The target is a DUF551 domain-containing protein from Bacteroidota: MDWTNIKTKLPSKSGVYLVSASKPLSNGRFVFSYVAYYDKENNRWHKYDPFSDSDIKSETIDTVIGWIETLPTFLG

The starting antibody Fv, with its heavy (HC) and light (LC) chains each numbered sequentially: VH: QVKLVQSGAEVKKPGASVKVSCKASGYTEEEEGFAWVRQAPGQGLEWIGEIFPDEGKTNYAQKFQGRATMTADTSTSTVYMELSSLRSEDTAVYYCARYDFTTFAMDVWGQGTTVTVSS VL: DIQMTQSPSSLSASVGDRVTITCQASQDVRIHLNWYQQKPGKAPKLLIYYAKYLHSGVPSRFSGSGSGTDYTFTISSLQPEDIATYYCQQDYGFTSTFGGGTKVEIK

A model of the two together, with the target as the first chain:
């Protein structure tokens, strides 16, 4: 899998992506993988919440640093 | 820890070009991104542009589009910034800086390179 | 390119004073806002990233806050070694912009 740096390219379509995000700590930071929703119309990353009754995306994520172009879903 | 060492001072005439180098040393196994920032005498910081050598991607401030060219030589861990069609207002200290790839803040800076453009 | 309006351009305060510097972006930069300190003759030094998080080794008297277009940098108790020029910098998207800087002096 090839990570894409958000400073070089953003997704061309809204949808679900595997992202790398950072969490600042009081003395350092934690880098982790997460499944996020990218909103192309506003160029914003969101928490992906497919179990919600109202929307598959929720609050914004401002600390995404990288993403993977394709996240396959098992379709049976 | 990364250290950035820049090339020495330059004196140029209007209309010439200048190429400043920035050599990264130290442990650098992570994704690398570099910015160029200048500061004219008595003035503030001005972001010129950036390069991500592994992706081969450059981004430039609109003011420098067409005049600035950033390149990299990954075999020597060196990045370059070339500014063409120099004018007296390009007289400045030119800094390179490395991005922390987890925040994209400029956490390591070179010592600066003084470029003087005079007739 | 996103414009950054930083104020004040200079200020003078006493040791122990609370110092506040503001930056306003021409559009929402969504916390992609950093603060740097520059002492005369030296390269800038990163203090704060993502609007409010201290870079490693930065004293806790420095802080940042804000969101959207409006950001604030604070020195809770000014020290003699804090004489410097301070810059905000937005890094939202593919280009970046510095604010005009704030020169901080001790009177």
């Amino acid at each position: 899998m090839d990570w894409t740096n958000i400073k070089t390219k953003l997704p061309s379509k809204s949808g679900v992506y595997l992202v790398s995000a950072s969490k600042p700590l009081s003395n350092g930071r934690f880098v982790f993988s997460y499944v996020a929703y990218y909103d192309k119309e506003n160029n914003r990353w969101h928490k992906y919440d497919p179990f919600s009754d109202s929307d598959i995306k929720s609050e914004t994520i401002d600390t995404v640093i990288g993403w993977i172009e394709t996240l396959p879903t098992f379709l049976g | 820890q990364v250290k950035l060492v820049q090339s020495g001072a330059e004196v140029k005439k209007p209309g010439a070009s200048v190429k400043v180098s920035c050599k990264a040393s130290g442990y650098t196994e992570e994704e690398e991104g570099f910015a160029w920032v200048r500061q004219a005498p008595g003035q503030g910081l001005e972001w010129i542009g950036e390069i991500f050598p592994d992706e081969g991607k450059t981004n430039y401030a609109q003011k420098f589009q067409g005049r600035a060219t950033m390149t990299a030589d990954t075999s020597t861990s060196t990045v370059y910034m070339e500014l063409s069609s120099l004018r007296s207002e390009d007289t400045a200290v030119y800094y390179c800086a490395r991005y922390d790839f987890t925040t994209f803040a400029m956490d390591v800076w070179g010592q600066g390179t003084t470029v003087t453009v005079s007739s | 390119d996103i414009q950054m309006t930083q104020s004040p351009s200079s200020l003078s305060a006493s040791v122990g004073d609370r110092v506040t510097i503001t930056c306003q972006a021409s559009q929402d930069v969504r916390i992609h806002l950093n603060w740097y300190q520059q002492k005369p003759g030296k390269a800038p030094k990163l203090l704060i990233y993502y609007a409010k998080y201290l870079h490693s080794g930065v004293p806790s008297r420095f802080s940042g806050s804000g969101s959207g277009t409006d950001y604030t940098f604070t020195i809770s108790s000014l020290q003699p070694e804090d004489i410097a020029t301070y810059y905000c910098q937005q890094d939202y998207g593919f280009t970046s912009t510095f604010g005009g800087g704030t020169k901080v002096e001790i009177k």

All the structures and binding outcomes here are computed predictions, not measurements.

True or false: HC p.Asp100Ser would outperform the starting design. False, it is predicted to bind far worse. In CDR-H3, HC Asp100 forms a salt bridge with the target's Arg29. Serine is short and neutral, and the variant finds no reliable pose, suggesting that this arginine needs an acidic partner nearby.

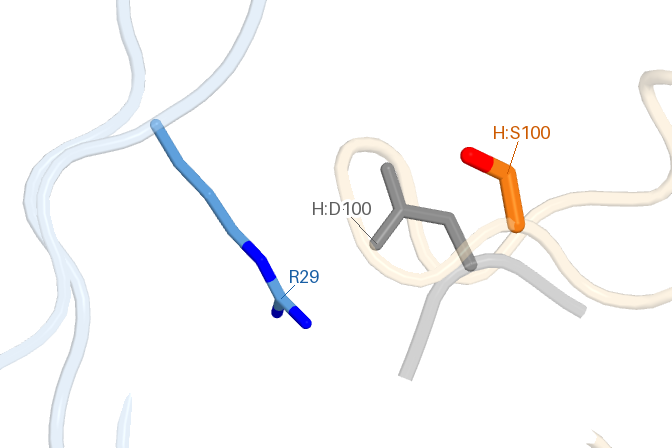
HC p.Asp100Ser beside target Arg29, with the old side chain gray, the new one orange and the target blue. Dashes in these pictures mark polar contacts in a single prediction; only those that persist from model to model count as bonds in the text.

Can you order HC p.Phe52Tyr/HC p.Glu55Asp/HC p.Asp100Asn/LC p.Asp28Ser without worrying about losing binding? No, predicted binding drops sharply. Originally, HC Phe52 rests against target Asn5, Lys7 and Thr8, HC Glu55 against Thr8, and LC Asp28 has no steady partner. The variant has no dependable placement. Losing the acid beside target Arg29 again is a plausible cause, though the swaps are not separated.

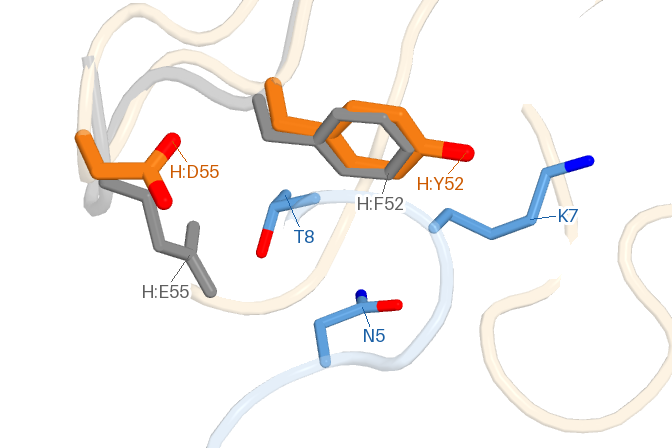
HC p.Phe52Tyr/HC p.Glu55Asp with target Asn5, Lys7 and Thr8.

Does HC p.Phe104Glu weaken or strengthen binding? It weakens it, by prediction. This CDR-H3 ring lies against target Asn5, Ile6, Lys7 and Ile65, whereas the glutamate variant cannot be docked with confidence. A charge probably suits those isoleucines poorly, even with a lysine nearby.

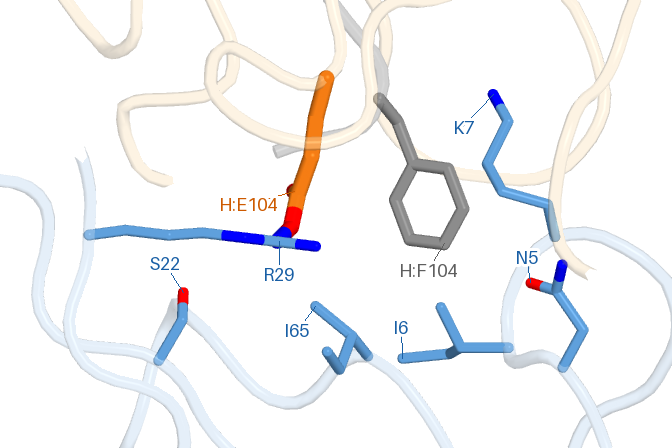
HC p.Phe104Glu among target Asn5, Ile6, Lys7, Ser22, Arg29 and Ile65.

Is HC p.Phe52Tyr alone a better binder than the starting design? No, they are predicted to be on par. The CDR-H2 tyrosine keeps the packing with target Lys7 and Thr8 but loses Asn5. Retaining the ring appears sufficient, so this swap alone does not explain the earlier combination's decline.

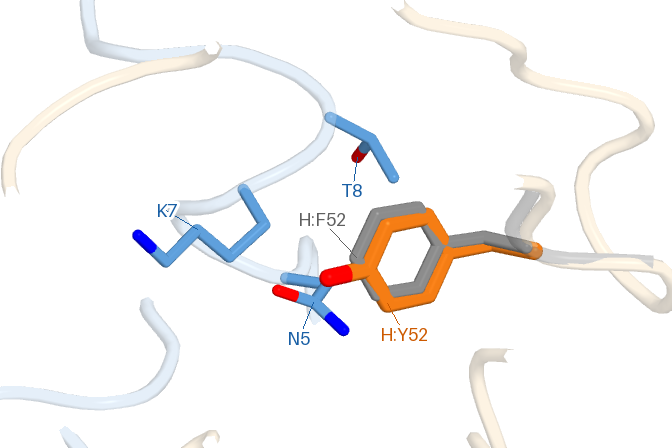
HC p.Phe52Tyr near target Asn5, Lys7 and Thr8.

Would you keep HC p.Asn59Glu/LC p.Arg30His/LC p.Tyr49Phe/LC p.Tyr53Leu or drop it? Drop it; predicted binding suffers. Beforehand, HC Asn59 hydrogen-bonds to the backbone of target Lys7, LC Arg30 leans on target Arg44 despite their like charges, and both tyrosines meet target Pro24. Afterward, the placement is uncertain, and no single swap can be blamed.

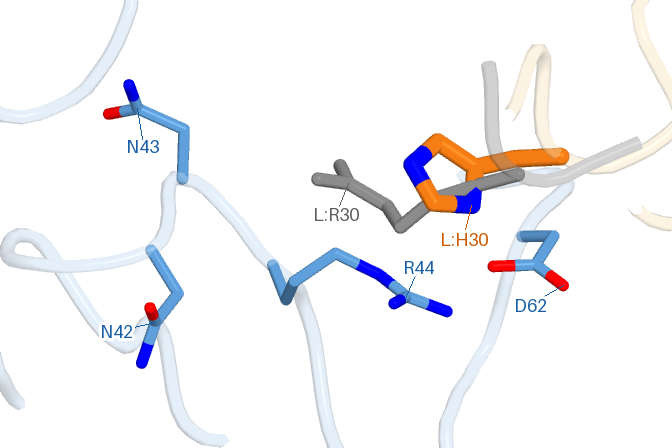
LC p.Arg30His with target Asn42, Asn43, Arg44 and Asp62.

You need a binder at least as good as the starting design. Does LC p.Phe94Asn clear that bar? No, it is predicted to fall far short. This CDR-L3 phenylalanine spans target Lys7, Thr8, Lys9 and Leu10. With asparagine, no convincing complex emerges, probably because a small polar group cannot replace that broad nonpolar face.

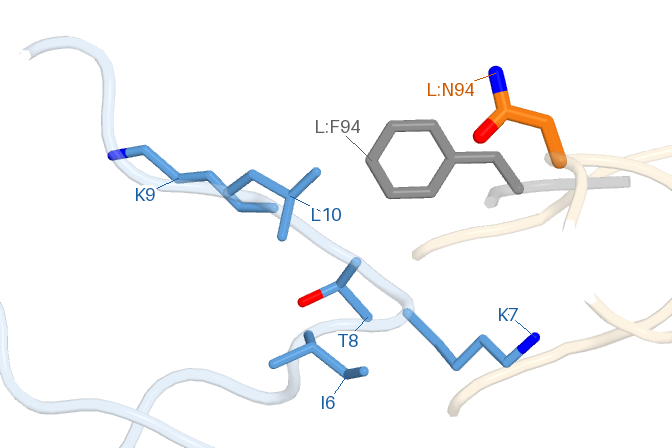
LC p.Phe94Asn along target Ile6 through Leu10.

True or false: LC p.Ile31Ser would outperform the starting design. False, it is expected to underperform. The CDR-L1 isoleucine sits against target Asp62, while serine leaves the pose unresolved. Nonpolar bulk seems useful here, even beside a charged residue.

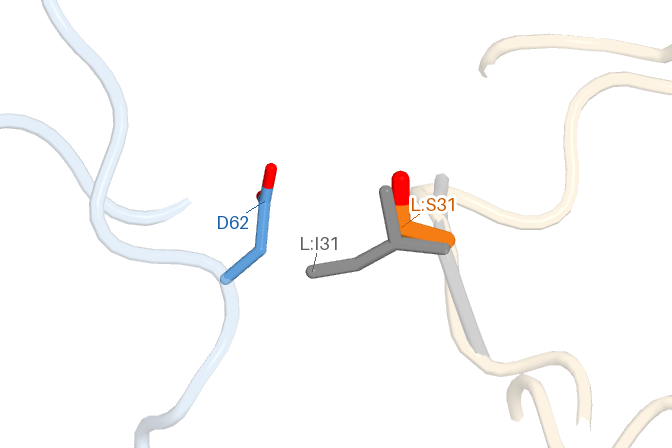
LC p.Ile31Ser beside target Asp62.

Is HC p.Tyr99Lys safe to order without losing binding? Yes, predicted binding improves. The CDR-H3 tyrosine has no steady target contact, and the lysine lands near target Lys7, a like charge that cannot explain the gain. Elsewhere, LC Asp91 gains a salt bridge with Lys7, while LC Arg30 hydrogen-bonds to target Thr60 and packs against Asp62. The benefit may therefore be indirect. This becomes the best design so far.

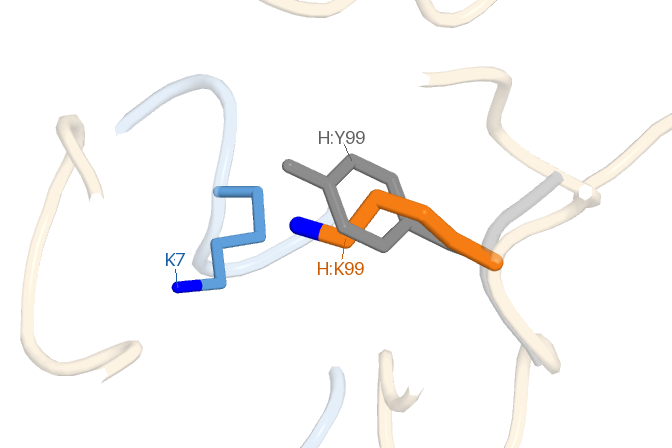
HC p.Tyr99Lys near target Lys7.

Does HC p.Glu31Lys/HC p.Asp100Leu/HC p.Thr103Asp/LC p.His55Gln weaken or strengthen binding? It strengthens predicted binding. HC Leu100 only grazes target Arg29, but HC Asp103 takes over the salt bridge, where threonine merely packed. LC Gln55 adds a hydrogen bond to that arginine, and HC Thr102 now presses against it. HC Lys31 brushes target Trp3 as well as Asn5. Meanwhile, LC Tyr50 and LC Tyr92 lose hydrogen bonds to target Ser22 and the Asn43 backbone, respectively. No swap earns sole credit, but the acid serving Arg29 can apparently move. All four are carried forward.

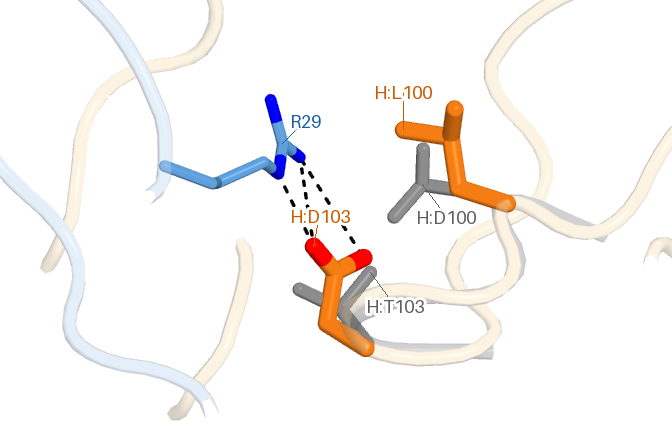
HC p.Thr103Asp/HC p.Asp100Leu around target Arg29.

Is the HC p.Phe104Tyr version a better binder than the best design so far? No, the prediction puts them level. Tyrosine preserves the ring's packing and adds hydrogen bonds to target Asn5 and the Ile65 backbone. These may only repay the cost of taking the hydroxyl out of water. Phenylalanine stays.

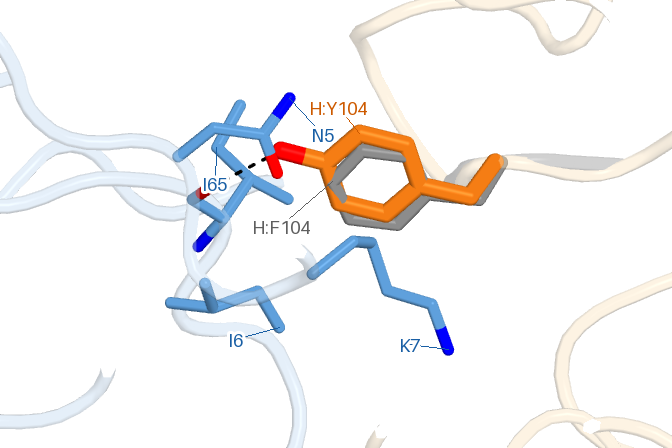
HC p.Phe104Tyr with target Asn5, Ile6, Lys7 and Ile65.

Should you keep or drop LC p.Phe94Leu? Drop it; modeled binding declines. Leucine still reaches target Lys7 but gives up Thr8, Lys9 and Leu10. Taken with the asparagine result, this suggests that the position needs the ring's breadth as well as its hydrophobicity.

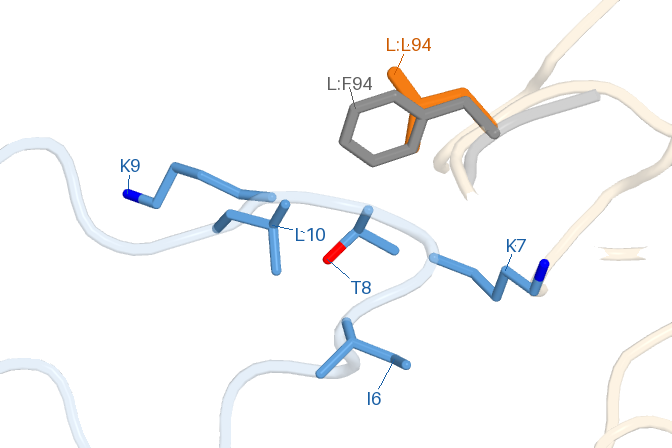
LC p.Phe94Leu along target Ile6 through Leu10.

Is HC p.Phe101Val at least as good as the best design so far? Yes, it is predicted to match it. By now this CDR-H3 ring only skims target Val31 and Ile65, and valine skims just Ile65, so there seems little to lose. LC Tyr92 regains its hydrogen bond to the target Asn43 backbone. The swap is not adopted.

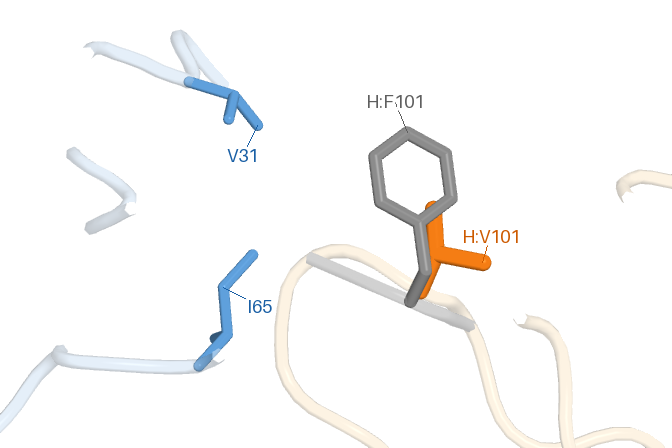
HC p.Phe101Val near target Val31 and Ile65.

True or false: HC p.Thr102Val/LC p.His32Asn/LC p.Tyr53Ile/LC p.Tyr92Asn would beat the best design so far. False, its predicted binding is much poorer. HC Thr102 hydrogen-bonds to target Arg29 and, through backbone, Ser22, while packing against Val31. LC His32 bonds to the target Asp62 backbone, LC Tyr53 covers target Pro24, and LC Tyr92 lightly meets target Lys7, Asn43 and Arg44. The variant has no trustworthy pose. Valine's lack of a hydroxyl may matter, but the swaps cannot be disentangled.

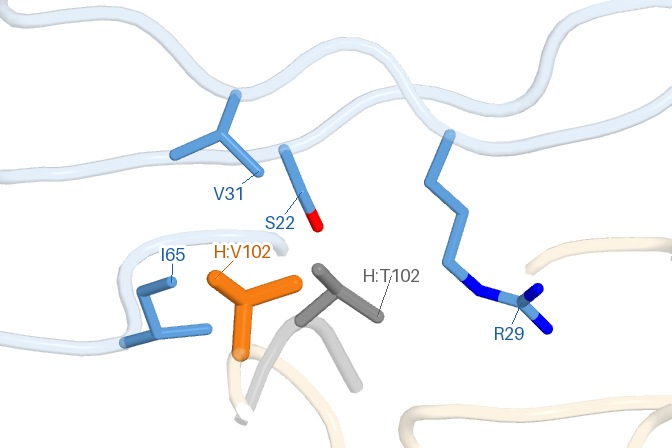
HC p.Thr102Val among target Ser22, Arg29, Val31 and Ile65.

Can you order LC p.Arg30Pro without fear of losing binding? Yes, predicted binding holds steady. Proline keeps touching target Arg44 but surrenders the hydrogen bond to Thr60 and the salt bridge with Asp62. Relief of repulsion from Arg44, plus LC Tyr92's restored bond to target Asn43, may compensate. Arginine remains in the design.

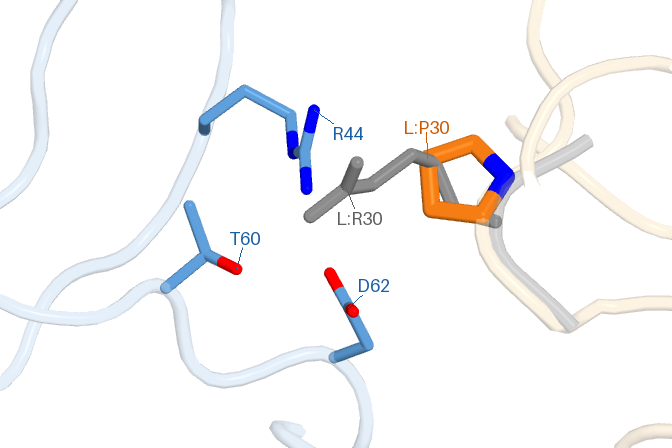
LC p.Arg30Pro with target Arg44, Thr60 and Asp62.

Is binding weakened or strengthened by HC p.Leu100Phe/HC p.Asp103Asn/LC p.Asp28Asn/LC p.Tyr49Val? Weakened, according to the prediction. HC Phe100 packs more firmly against target Arg29, but the asparagines forfeit salt bridges: HC 103 with Arg29 and LC 28 with target Arg44. LC Val49 reaches neither target Pro24 nor Arg29, and LC Arg30 lets go of target Thr60 and Asp62. The added packing apparently cannot offset these combined losses.

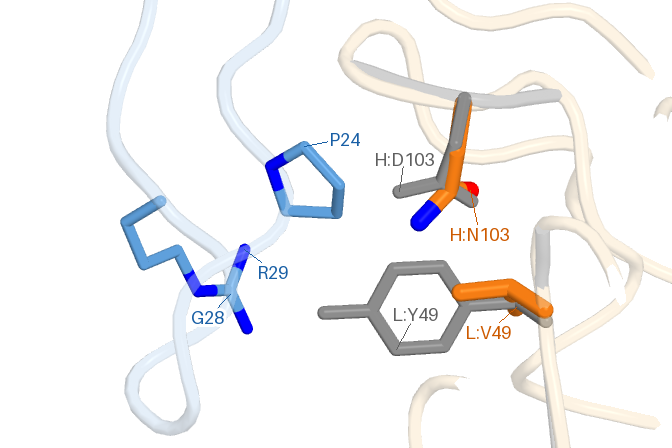
LC p.Tyr49Val/HC p.Asp103Asn near target Pro24, Gly28 and Arg29.

Does LC p.Tyr49Asp make a better binder than the best design so far? No, it is predicted to be poorer. This framework tyrosine lies against target Pro24 and Arg29. Aspartate trades that packing for a salt bridge with Arg29, and LC Gln55 loses its bond to the arginine. With HC Asp103 already supplying an acid, the ring is probably worth more.

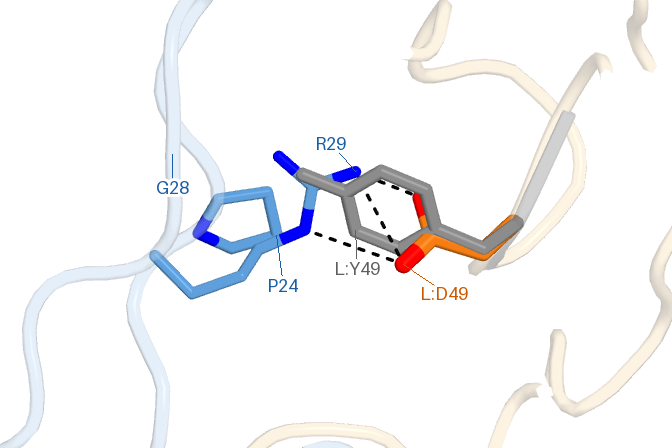
LC p.Tyr49Asp near target Pro24, Gly28 and Arg29.

Would you keep HC p.Phe101Glu or drop it? Keep it; predicted binding improves. Glutamate loses the ring's faint contact with target Val31 and just brushes Ile65, while LC Tyr92 recovers its bond to the target Asn43 backbone. Valine does the same without a gain, so the contacts do not explain this result. The swap is carried forward.

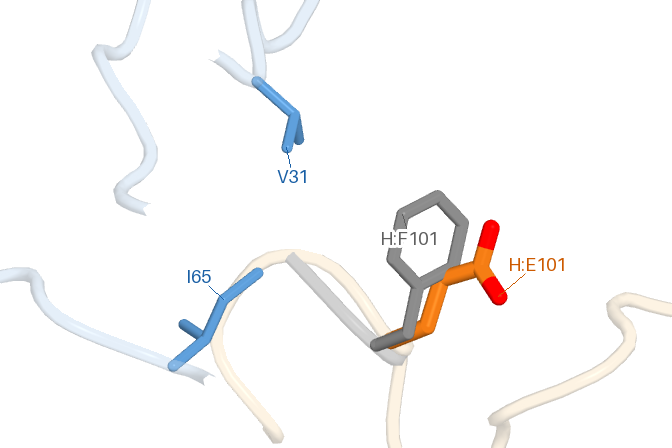
HC p.Phe101Glu near target Val31 and Ile65.

The best design overall carries HC p.Glu31Lys/HC p.Tyr99Lys/HC p.Asp100Leu/HC p.Phe101Glu/HC p.Thr103Asp/LC p.His55Gln. It is predicted to bind far better than the start, with moderate confidence in its interface.

Its sequence is: VH: QVKLVQSGAEVKKPGASVKVSCKASGYTEEKEGFAWVRQAPGQGLEWIGEIFPDEGKTNYAQKFQGRATMTADTSTSTVYMELSSLRSEDTAVYYCARKLETDFAMDVWGQGTTVTVSS VL: DIQMTQSPSSLSASVGDRVTITCQASQDVRIHLNWYQQKPGKAPKLLIYYAKYLQSGVPSRFSGSGSGTDYTFTISSLQPEDIATYYCQQDYGFTSTFGGGTKVEIK

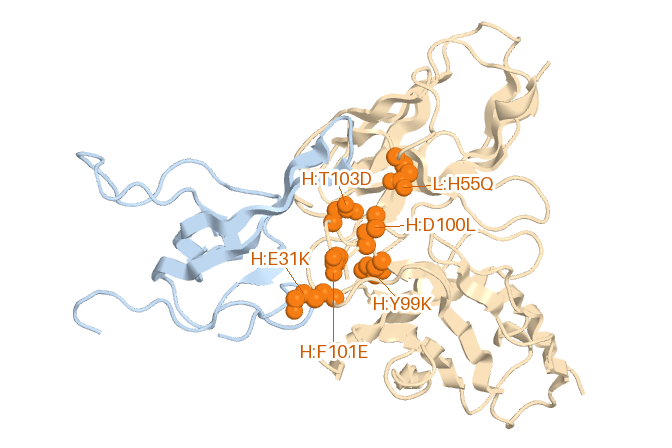
The final complex, with the target pale blue, the binder pale orange and the changed side chains as orange spheres.

The predictions favor broad aromatic side chains along the target's Asn5 to Leu10 stretch: phenylalanine at LC 94, and phenylalanine or tyrosine at HC 52 and HC 104. They favor an acid for target Arg29, finally supplied by HC Asp103, with LC Tyr49 covering Arg29 and Pro24, and nonpolar bulk at LC 31 against target Asp62. Lysine at HC 99 and glutamate at HC 101 are also favored, for less clear reasons, while LC 30 tolerates proline.

HC Thr102, LC His32 and the acids LC Asp28 and LC Asp91, facing target Arg44 and Lys7 respectively, seem worth retaining, though none is tested alone. The predictions argue against leaving Arg29 without an acidic partner, shrinking LC 31 or LC 94, and trading a well-packed ring for a charge, even one that makes a salt bridge.